# Mutating a minibinder against a Pseudomonas chaperone-like protein

The target, a phage tail assembly chaperone-like domain-containing protein from Pseudomonas: MNELTLLFSPSTCGAYVPSINHSDIPGDVIEIPKAYWLSLLQQLAVSPKRVAANPDNGYPILVDPPALTQAHASENEYAWRNAQLTATDRLIARDRDEMDDGGGTTLDQTQYTQLQAYRRALRDWPQDEHFPTIEYRPVTPPWLVGQL

The starting binder, 72 residues long: MTMEEILERLKKMSDEELRELVKKLERAAKNPREHAYAQHFKLIVLAIMEGEEEYPEYSPEGYLEFLNRVMN

The two are predicted to dock like this:
Amino acid sequence: MNELTLLFSPSTCGAYVPSINHSDIPGDVIEIPKAYWLSLLQQLAVSPKRVAANPDNGYPILVDPPALTQAHASENEYAWRNAQLTATDRLIARDRDEMDDGGGTTLDQTQYTQLQAYRRALRDWPQDEHFPTIEYRPVTPPWLVGQL
Amino acid sequence: MTMEEILERLKKMSDEELRELVKKLERAAKNPREHAYAQHFKLIVLAIMEGEEEYPEYSPEGYLEFLNRVMN
Repeated sequence: MNELTLLFSPSTCGAYVPSINHSDIPGDVIEIPKAYWLSLLQQLAVSPKRVAANPDNGYPILVDPPALTQAHASENEYAWRNAQLTATDRLIARDRDEMDDGGGTTLDQTQYTQLQAYRRALRDWPQDEHFPTIEYRPVTPPWLVGQL
Repeated sequence: MTMEEILERLKKMSDEELRELVKKLERAAKNPREHAYAQHFKLIVLAIMEGEEEYPEYSPEGYLEFLNRVMN
């Protein structure tokens, strides 16, 4: 068969041809260009990506595998956590200097306690059961947001 | 087997034998690590059944090992 098209199934992410797939062609298939499918397979030869179905039209597309997406999320959360610790280092250093001078401190007792609790939560973030889900990040004290 | 030996064996297989091979490839395609290999080899089988002399080029690492496992 010199067909210019194949039958692609969004549910199996596979391509089918009636002459070689007698009884096992899924019911959700759509026609796609054979050349398009070959191009995707060539790209997969040099990539860790996977075939997925475009949710808008059912066409095959390449996406990152779930494990790679989780690795990227983890890297981002480590970077964010480290940046928060670095940014708050200045506030800790200032408070120490002010205490050594014997005068009043810029942070009051409540703010200092909240800052230390926040930094402790930041250090523990990679071990949290919800890491690296952004919605579960340690909560930044409201008064701190404008100073970072 | 080499790629050339595999192609020569495919040319000697009956249409029914080739269709049984495709059923094995559909099962292998359920494994994400073998999915692309199985999809590509199905195109080789199609080309053989159509009597084509040129086959899609495809040589990712691990493909020949997969083919030998399936052809066993």

The site combines a largely nonpolar helical face of the target (Trp37, Leu38, Leu41, Leu44, Ala45) with the stretch from Cys13 to His22. The binder meets it with its second and third helices and the following loop. All structures and outcomes here are computed, and none is measured in an assay.

Each trial mutates the working design, the best so far, and is compared with it.

## Trial 1: L43I

Problem: Binder Leu43, in helix 3, rests against target Leu6 and Leu38. Is L43I predicted to strengthen or weaken binding?

Solution: It is predicted to weaken it greatly, and the variant cannot be placed reliably on the target. Isoleucine is just as nonpolar but branches nearer the backbone, so shape probably matters here. Leu43 stays.

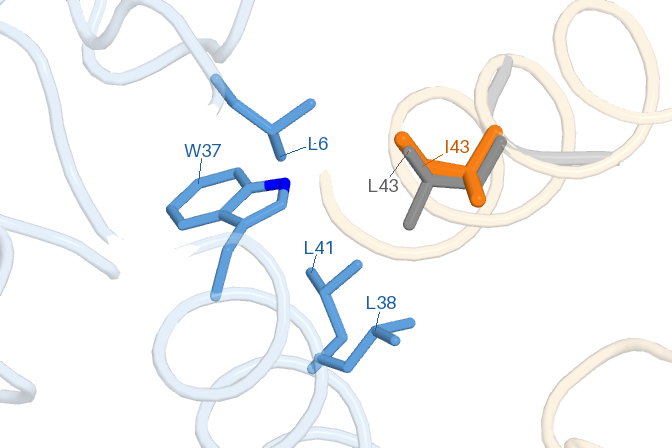
L43I overlaid on the earlier design's pose near target Leu6, Trp37, Leu38 and Leu41, with the old side chain gray, the new one orange and target residues blue. These views use one predicted model apiece and draw its polar contacts as dashes; only those that persist from model to model count as bonds in the text.

## Trial 2: P56F

Problem: Binder Pro56, in the loop, lies against target Leu38. Is predicted binding preserved, improved or reduced following P56F?

Solution: It is sharply reduced, with no dependable model of the complex. Phenylalanine could suit a leucine neighbor, but it is bulkier and lacks the backbone constraint with which proline may shape the loop. Pro56 stays.

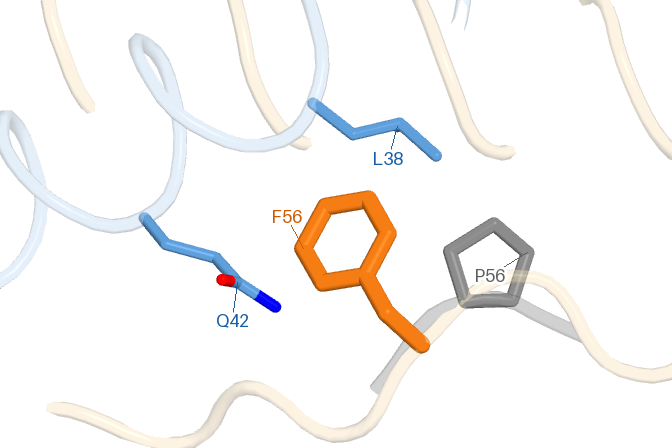
P56F beside target Leu38 and Gln42.

## Trial 3: A36E

Problem: Binder Ala36, in helix 3, touches target Leu44. Could A36E cost the binder some of its predicted grip?

Solution: Yes, the modelled grip loosens considerably. Glu36 still touches Leu44, but binder Pro32 loses target Arg50 and binder Leu43 loses target Leu6. A larger, charged group probably fits this nonpolar spot poorly and displaces the helix. Ala36 stays.

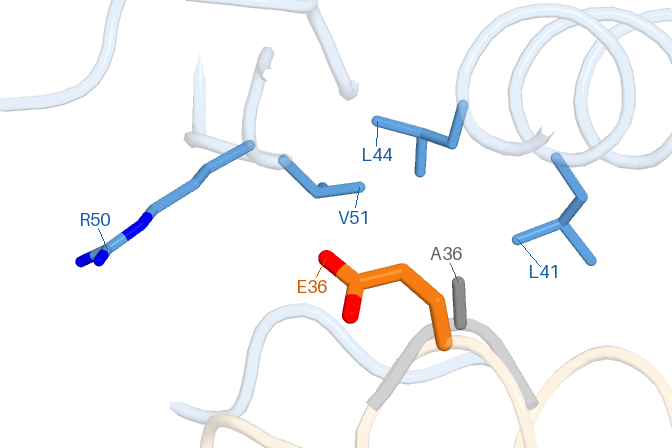
A36E with target Leu41, Leu44, Arg50 and Val51.

## Trial 4: R19E

Problem: Binder Arg19, in helix 2, hydrogen-bonds to the target's Ser19 backbone and to His22, which it also leans on. Is R19E predicted to strengthen or weaken binding?

Solution: Neither; predicted binding stays about the same. Glu19 touches target Ile20 and His22 and hydrogen-bonds to the latter's side chain and backbone. Histidine can donate or accept hydrogen bonds, which may explain why either charge serves. Arg19 stays.

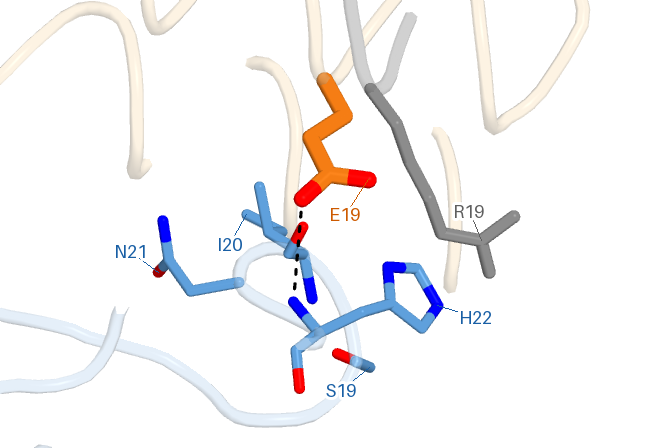
R19E with target Ser19, Ile20, Asn21 and His22.

## Trial 5: P56R

Problem: P56R puts a long, positive side chain where the binder's loop proline meets target Leu38. Is predicted binding preserved, improved or reduced?

Solution: It is greatly reduced, and no trustworthy pose emerges. Since arginine and phenylalanine differ so much, the likely cause is what they share: added bulk and loss of the proline ring. Pro56 stays.

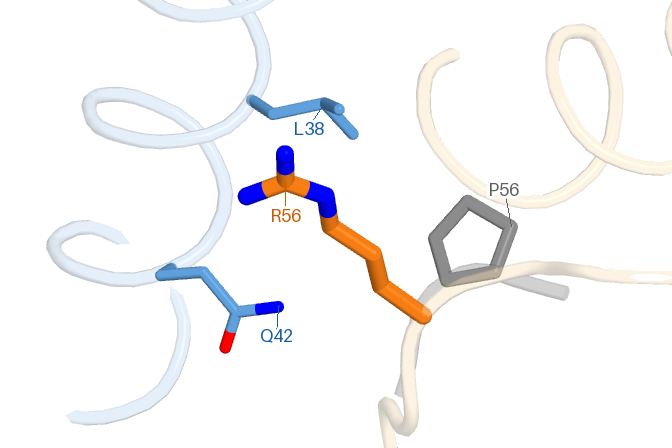
P56R overlaid on the earlier design's pose, beside target Leu38 and Gln42.

## Trial 6: S59N

Problem: Binder Ser59, in the loop, makes no lasting contact with the target. Could S59N loosen the predicted grip?

Solution: No, the modelled grip tightens. Asn59 makes no lasting contact either. Elsewhere, binder Arg19 and Val45 settle against target Ile20, and binder Lys42 replaces Glu26 in hydrogen-bonding to target Asn21. Binder Glu26 also leaves target Tyr16, and binder Pro32 leaves target Arg50. The benefit seems indirect, perhaps through loop shape, though the contacts do not establish why. S59N joins the working design.

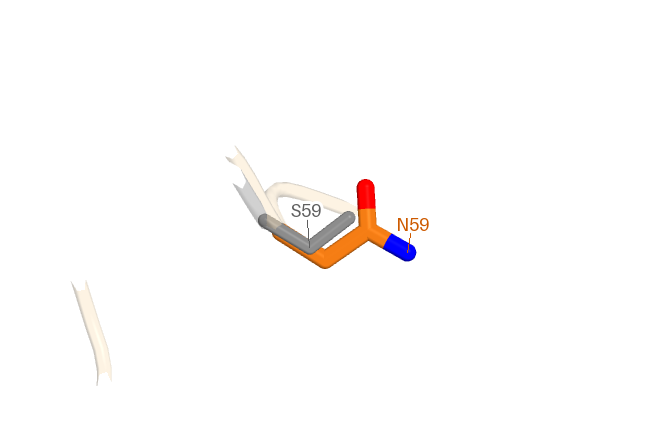
S59N, with no target residue close enough to be drawn.

## Trial 7: L46G

Problem: Binder Leu46, in helix 3, sits against target Val17. Is L46G predicted to strengthen or weaken binding?

Solution: It is predicted to weaken it. Gly46 only grazes target Ile20, while binder Met49 loses Ile20 and binder Lys42 loses its bond to target Asn21. Glycine probably leaves a nonpolar gap and may make the helix less stable. Leu46 stays.

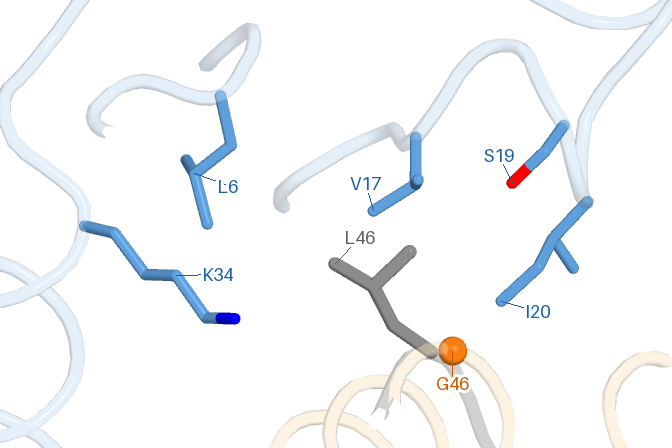
L46G with target Leu6, Val17, Ser19, Ile20 and Lys34.

## Trial 8: E50Q

Problem: Binder Glu50, in helix 3, only brushes target Met1, Glu3 and Lys34. Is predicted binding preserved, improved or reduced following E50Q?

Solution: It is preserved. Gln50 lies against target Glu3 and hydrogen-bonds to it, as a neutral amide can. A bond at this probably exposed edge may add little, because water competes for it. Glu50 stays.

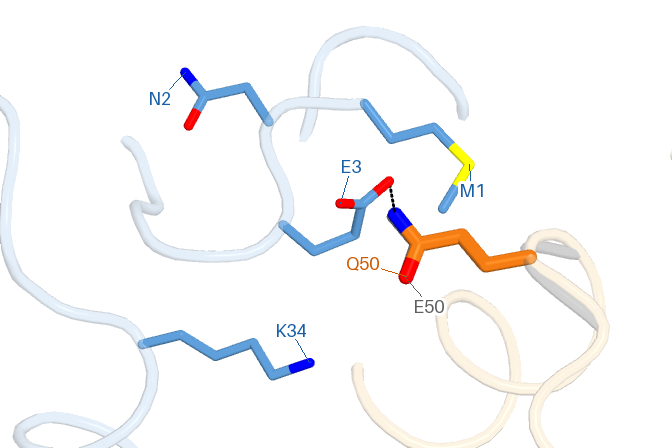
E50Q with target Met1, Asn2, Glu3 and Lys34.

## Trial 9: H40M

Problem: Binder His40, in helix 3, makes only glancing contact with target Leu38 and Leu41. Could H40M cost the binder some predicted grip?

Solution: No, the computed grip tightens. Met40 nestles against both leucines, and the backbone of binder Glu57 gains a hydrogen bond to target Gln42. A flexible, nonpolar chain probably suits this greasy surface better than a polar ring does. H40M joins S59N in the working design.

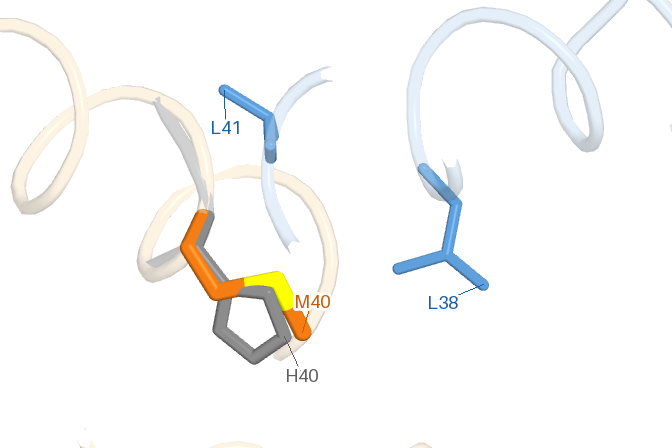
H40M with target Leu38 and Leu41.

## Trial 10: P56H

Problem: Binder Pro56 still rests on target Leu38. Is P56H predicted to strengthen or weaken binding?

Solution: It is predicted to weaken it. His56 keeps the Leu38 contact, but binder Met40 shifts from target Leu38 toward Leu44 and Ala45, and binder Leu43 loses target Leu6. As with the earlier replacements, extra bulk or a freer loop may disturb how the binder sits. Pro56 stays.

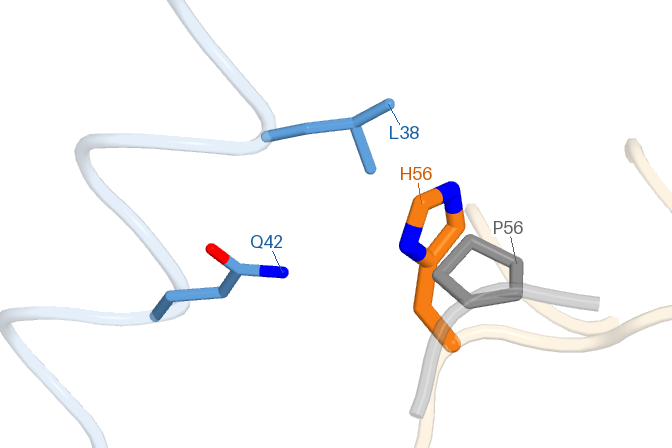
P56H beside target Leu38 and Gln42.

## Trial 11: P32F

Problem: Binder Pro32, early in helix 3, touches target Arg50 in the working design's current model. Is predicted binding preserved, improved or reduced following P32F?

Solution: It is preserved. Phe32 also lies against Arg50. Aromatic rings can pair well with arginine, but this position appears to have room for one without profiting from it. Pro32 stays.

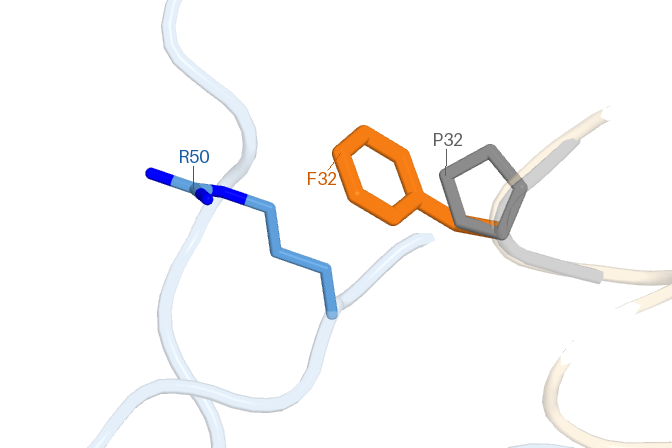
P32F with target Arg50.

## Trial 12: E50Q

Problem: With Met40 in place, binder Glu50 lies against target Glu3, bringing two negative charges together. Could E50Q now loosen the predicted grip?

Solution: No, the modelled grip stays as before. Gln50 removes the like-charge pairing but holds no lasting target contact. Any repulsion here is probably mild. Glu50 stays.

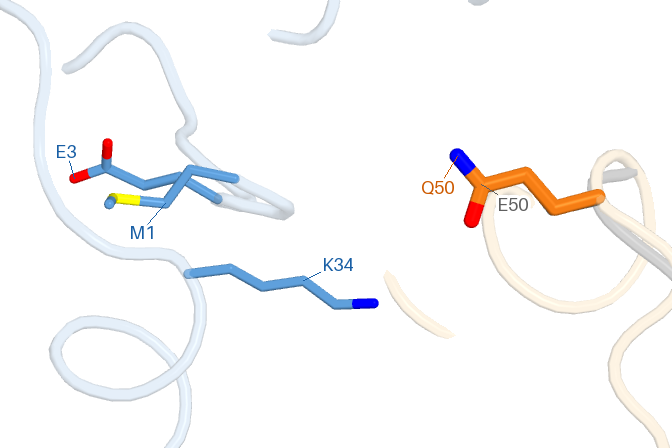
E50Q with target Met1, Glu3 and Lys34.

## Trial 13: K42L

Problem: Binder Lys42, in helix 3, leans on target Ile20 and hydrogen-bonds to Asn21 and the Ala15 backbone. Is K42L predicted to strengthen or weaken binding?

Solution: It is predicted to weaken it greatly. Leu42 makes neither bond and only skims Ile20. Binder Gln39 loses its bond to target Trp37, and binder Leu43 loses target Leu6. A shorter, branched side chain may lack the reach or shape this spot needs. Lys42 stays.

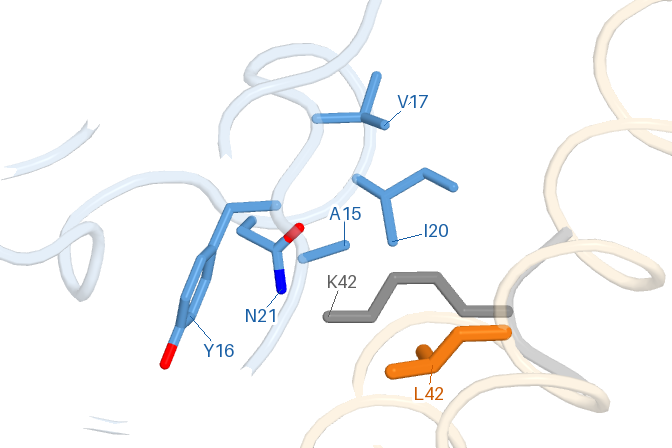
K42L with target Ala15, Tyr16, Val17, Ile20 and Asn21.

## Trial 14: Y58E

Problem: Binder Tyr58, in the loop, lies against target Gln42. Is predicted binding preserved, improved or reduced following Y58E?

Solution: It is markedly reduced. Glu58 hydrogen-bonds to Gln42 and touches target Ala45, yet binder Met40 loses target Leu38 and binder Gln39 loses its bond to target Trp37. The aromatic ring probably supports the surrounding packing in a way that a charged group cannot. Tyr58 stays.

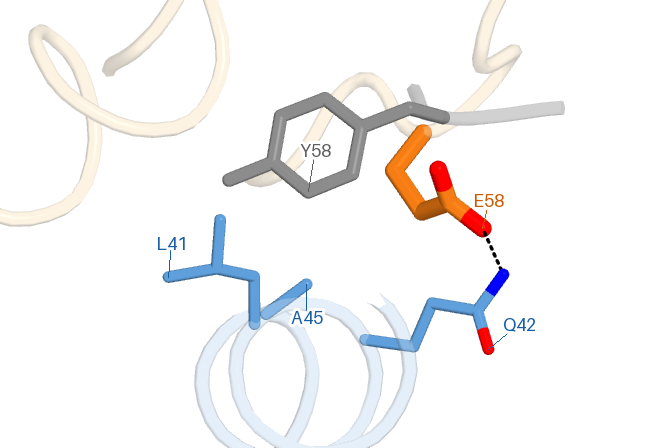
Y58E with target Leu41, Gln42 and Ala45.

## Trial 15: K42Q

Problem: K42Q places a neutral amide where binder Lys42 meets target Ala15, Ile20 and Asn21. Could it cost some predicted grip?

Solution: No, the computed grip stays about the same. Gln42 of the binder keeps both hydrogen bonds and rests on target Val17 instead of Ile20. The positive charge therefore seems dispensable. Lys42 stays.

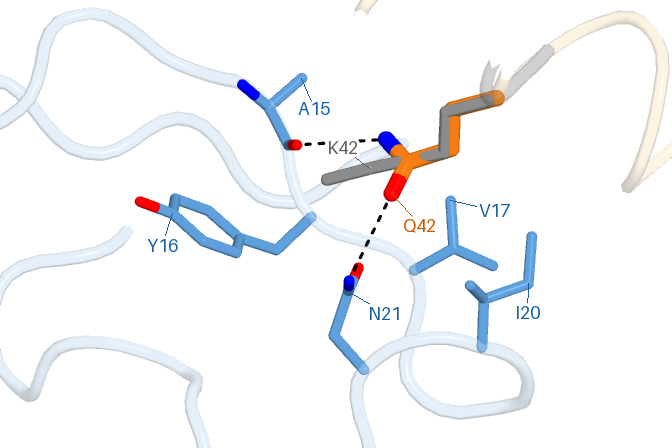
K42Q with target Ala15, Tyr16, Val17, Ile20 and Asn21.

## Trial 16: H35R

Problem: Binder His35, in helix 3, now only grazes target Thr12, Cys13 and Gly14. Is H35R predicted to strengthen or weaken binding?

Solution: Neither; predicted binding is essentially unchanged. Arg35 finds no lasting partner on the target, and histidine apparently has little to give up here. His35 stays.

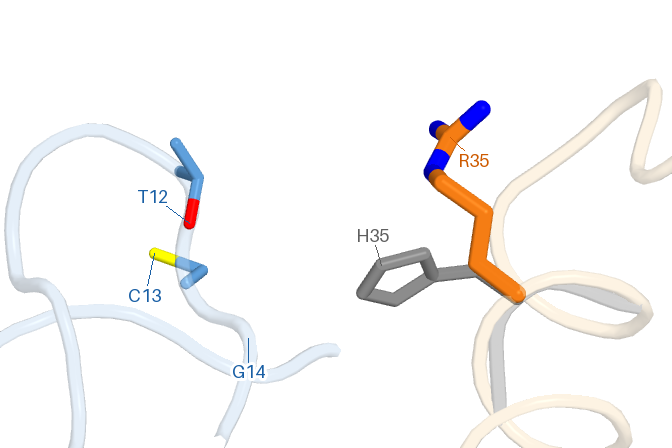
H35R with target Thr12, Cys13 and Gly14.

## Trial 17: R33S

Problem: Binder Arg33, in helix 3, hydrogen-bonds to the backbone of target Ser47. Is predicted binding preserved, improved or reduced following R33S?

Solution: It is reduced. Ser33 keeps no regular target contact. Some contacts form elsewhere, but binder Arg19 and Lys42 both leave target Ile20. Serine is probably too short to tether this end of the helix. Arg33 stays.

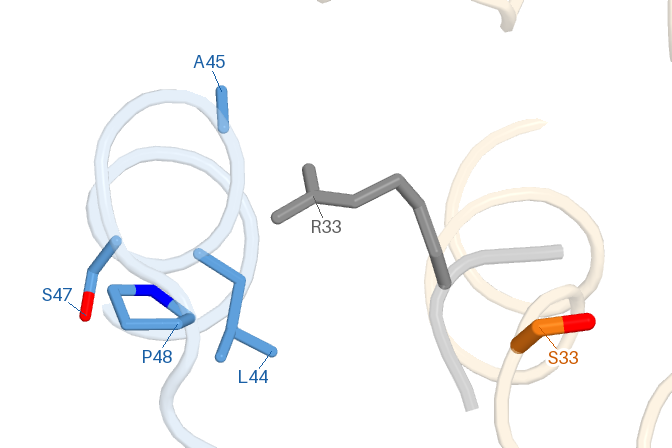
R33S with target Leu44, Ala45, Ser47 and Pro48.

## Trial 18: K42M

Problem: Binder Lys42 touches target Ile20 and bonds to Ala15 and Asn21. Could K42M, which removes its amino group, loosen the predicted grip?

Solution: No, the modelled grip stays as before. Met42 makes neither hydrogen bond but lies along target Ala15, Val17 and Ile20. Packing can apparently replace those bonds. Lysine, glutamine and methionine all have slender, flexible stems, which suggests that leucine's difficulty is its shape. Lys42 stays.

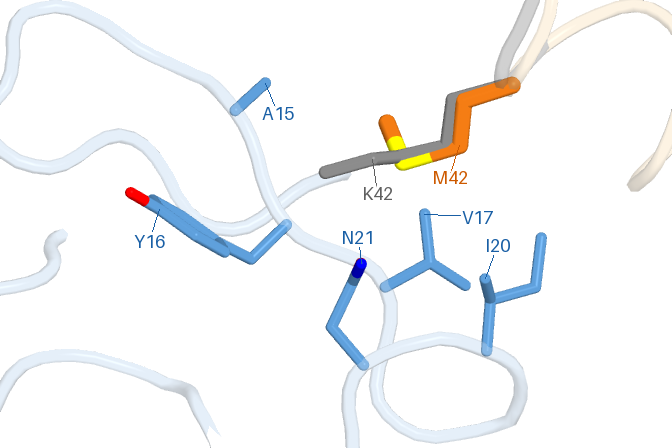
K42M with target Ala15, Tyr16, Val17, Ile20 and Asn21.

## The resulting design

The best design overall carries S59N and H40M: MTMEEILERLKKMSDEELRELVKKLERAAKNPREHAYAQMFKLIVLAIMEGEEEYPEYNPEGYLEFLNRVMN

It is predicted to bind far better than the starting binder, and its interface is modelled with confidence.

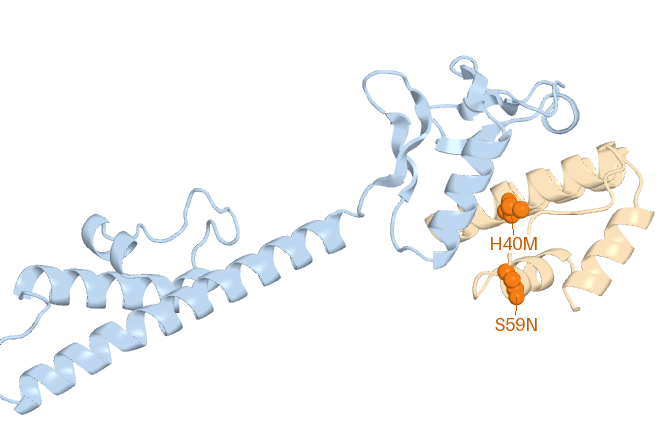
The final complex, with the target pale blue, the binder pale orange and the side chains that differ from the start as orange spheres.

## What this target wants from a binder

The predictions favor well-fitted nonpolar side chains along helix 3: binder Met40 against target Leu38 and Leu41, Leu43 against Leu6, Trp37 and Leu38, and Leu46 against Val17. Binder position 42 favors a long, flexible side chain, polar or not, and position 33 favors arginine's reach to the target backbone. Binder Gln39, which bonds to target Ala15 and Trp37, and Val22, Val45 and Met49, which touch target Ile20, also form the interface but are untested.

In the binder's loop, the predictions favor Pro56, Tyr58 and Asn59, the last apparently acting indirectly. Positions 19, 32, 35 and 50 accept the replacements tried without predicted gain.

The predictions argue against isoleucine at 43, leucine at 42, glycine at 46, serine at 33, glutamate at 36 or 58, and bulky replacements for Pro56. Throughout, they favor preserving the overall fit above adding an isolated hydrogen bond.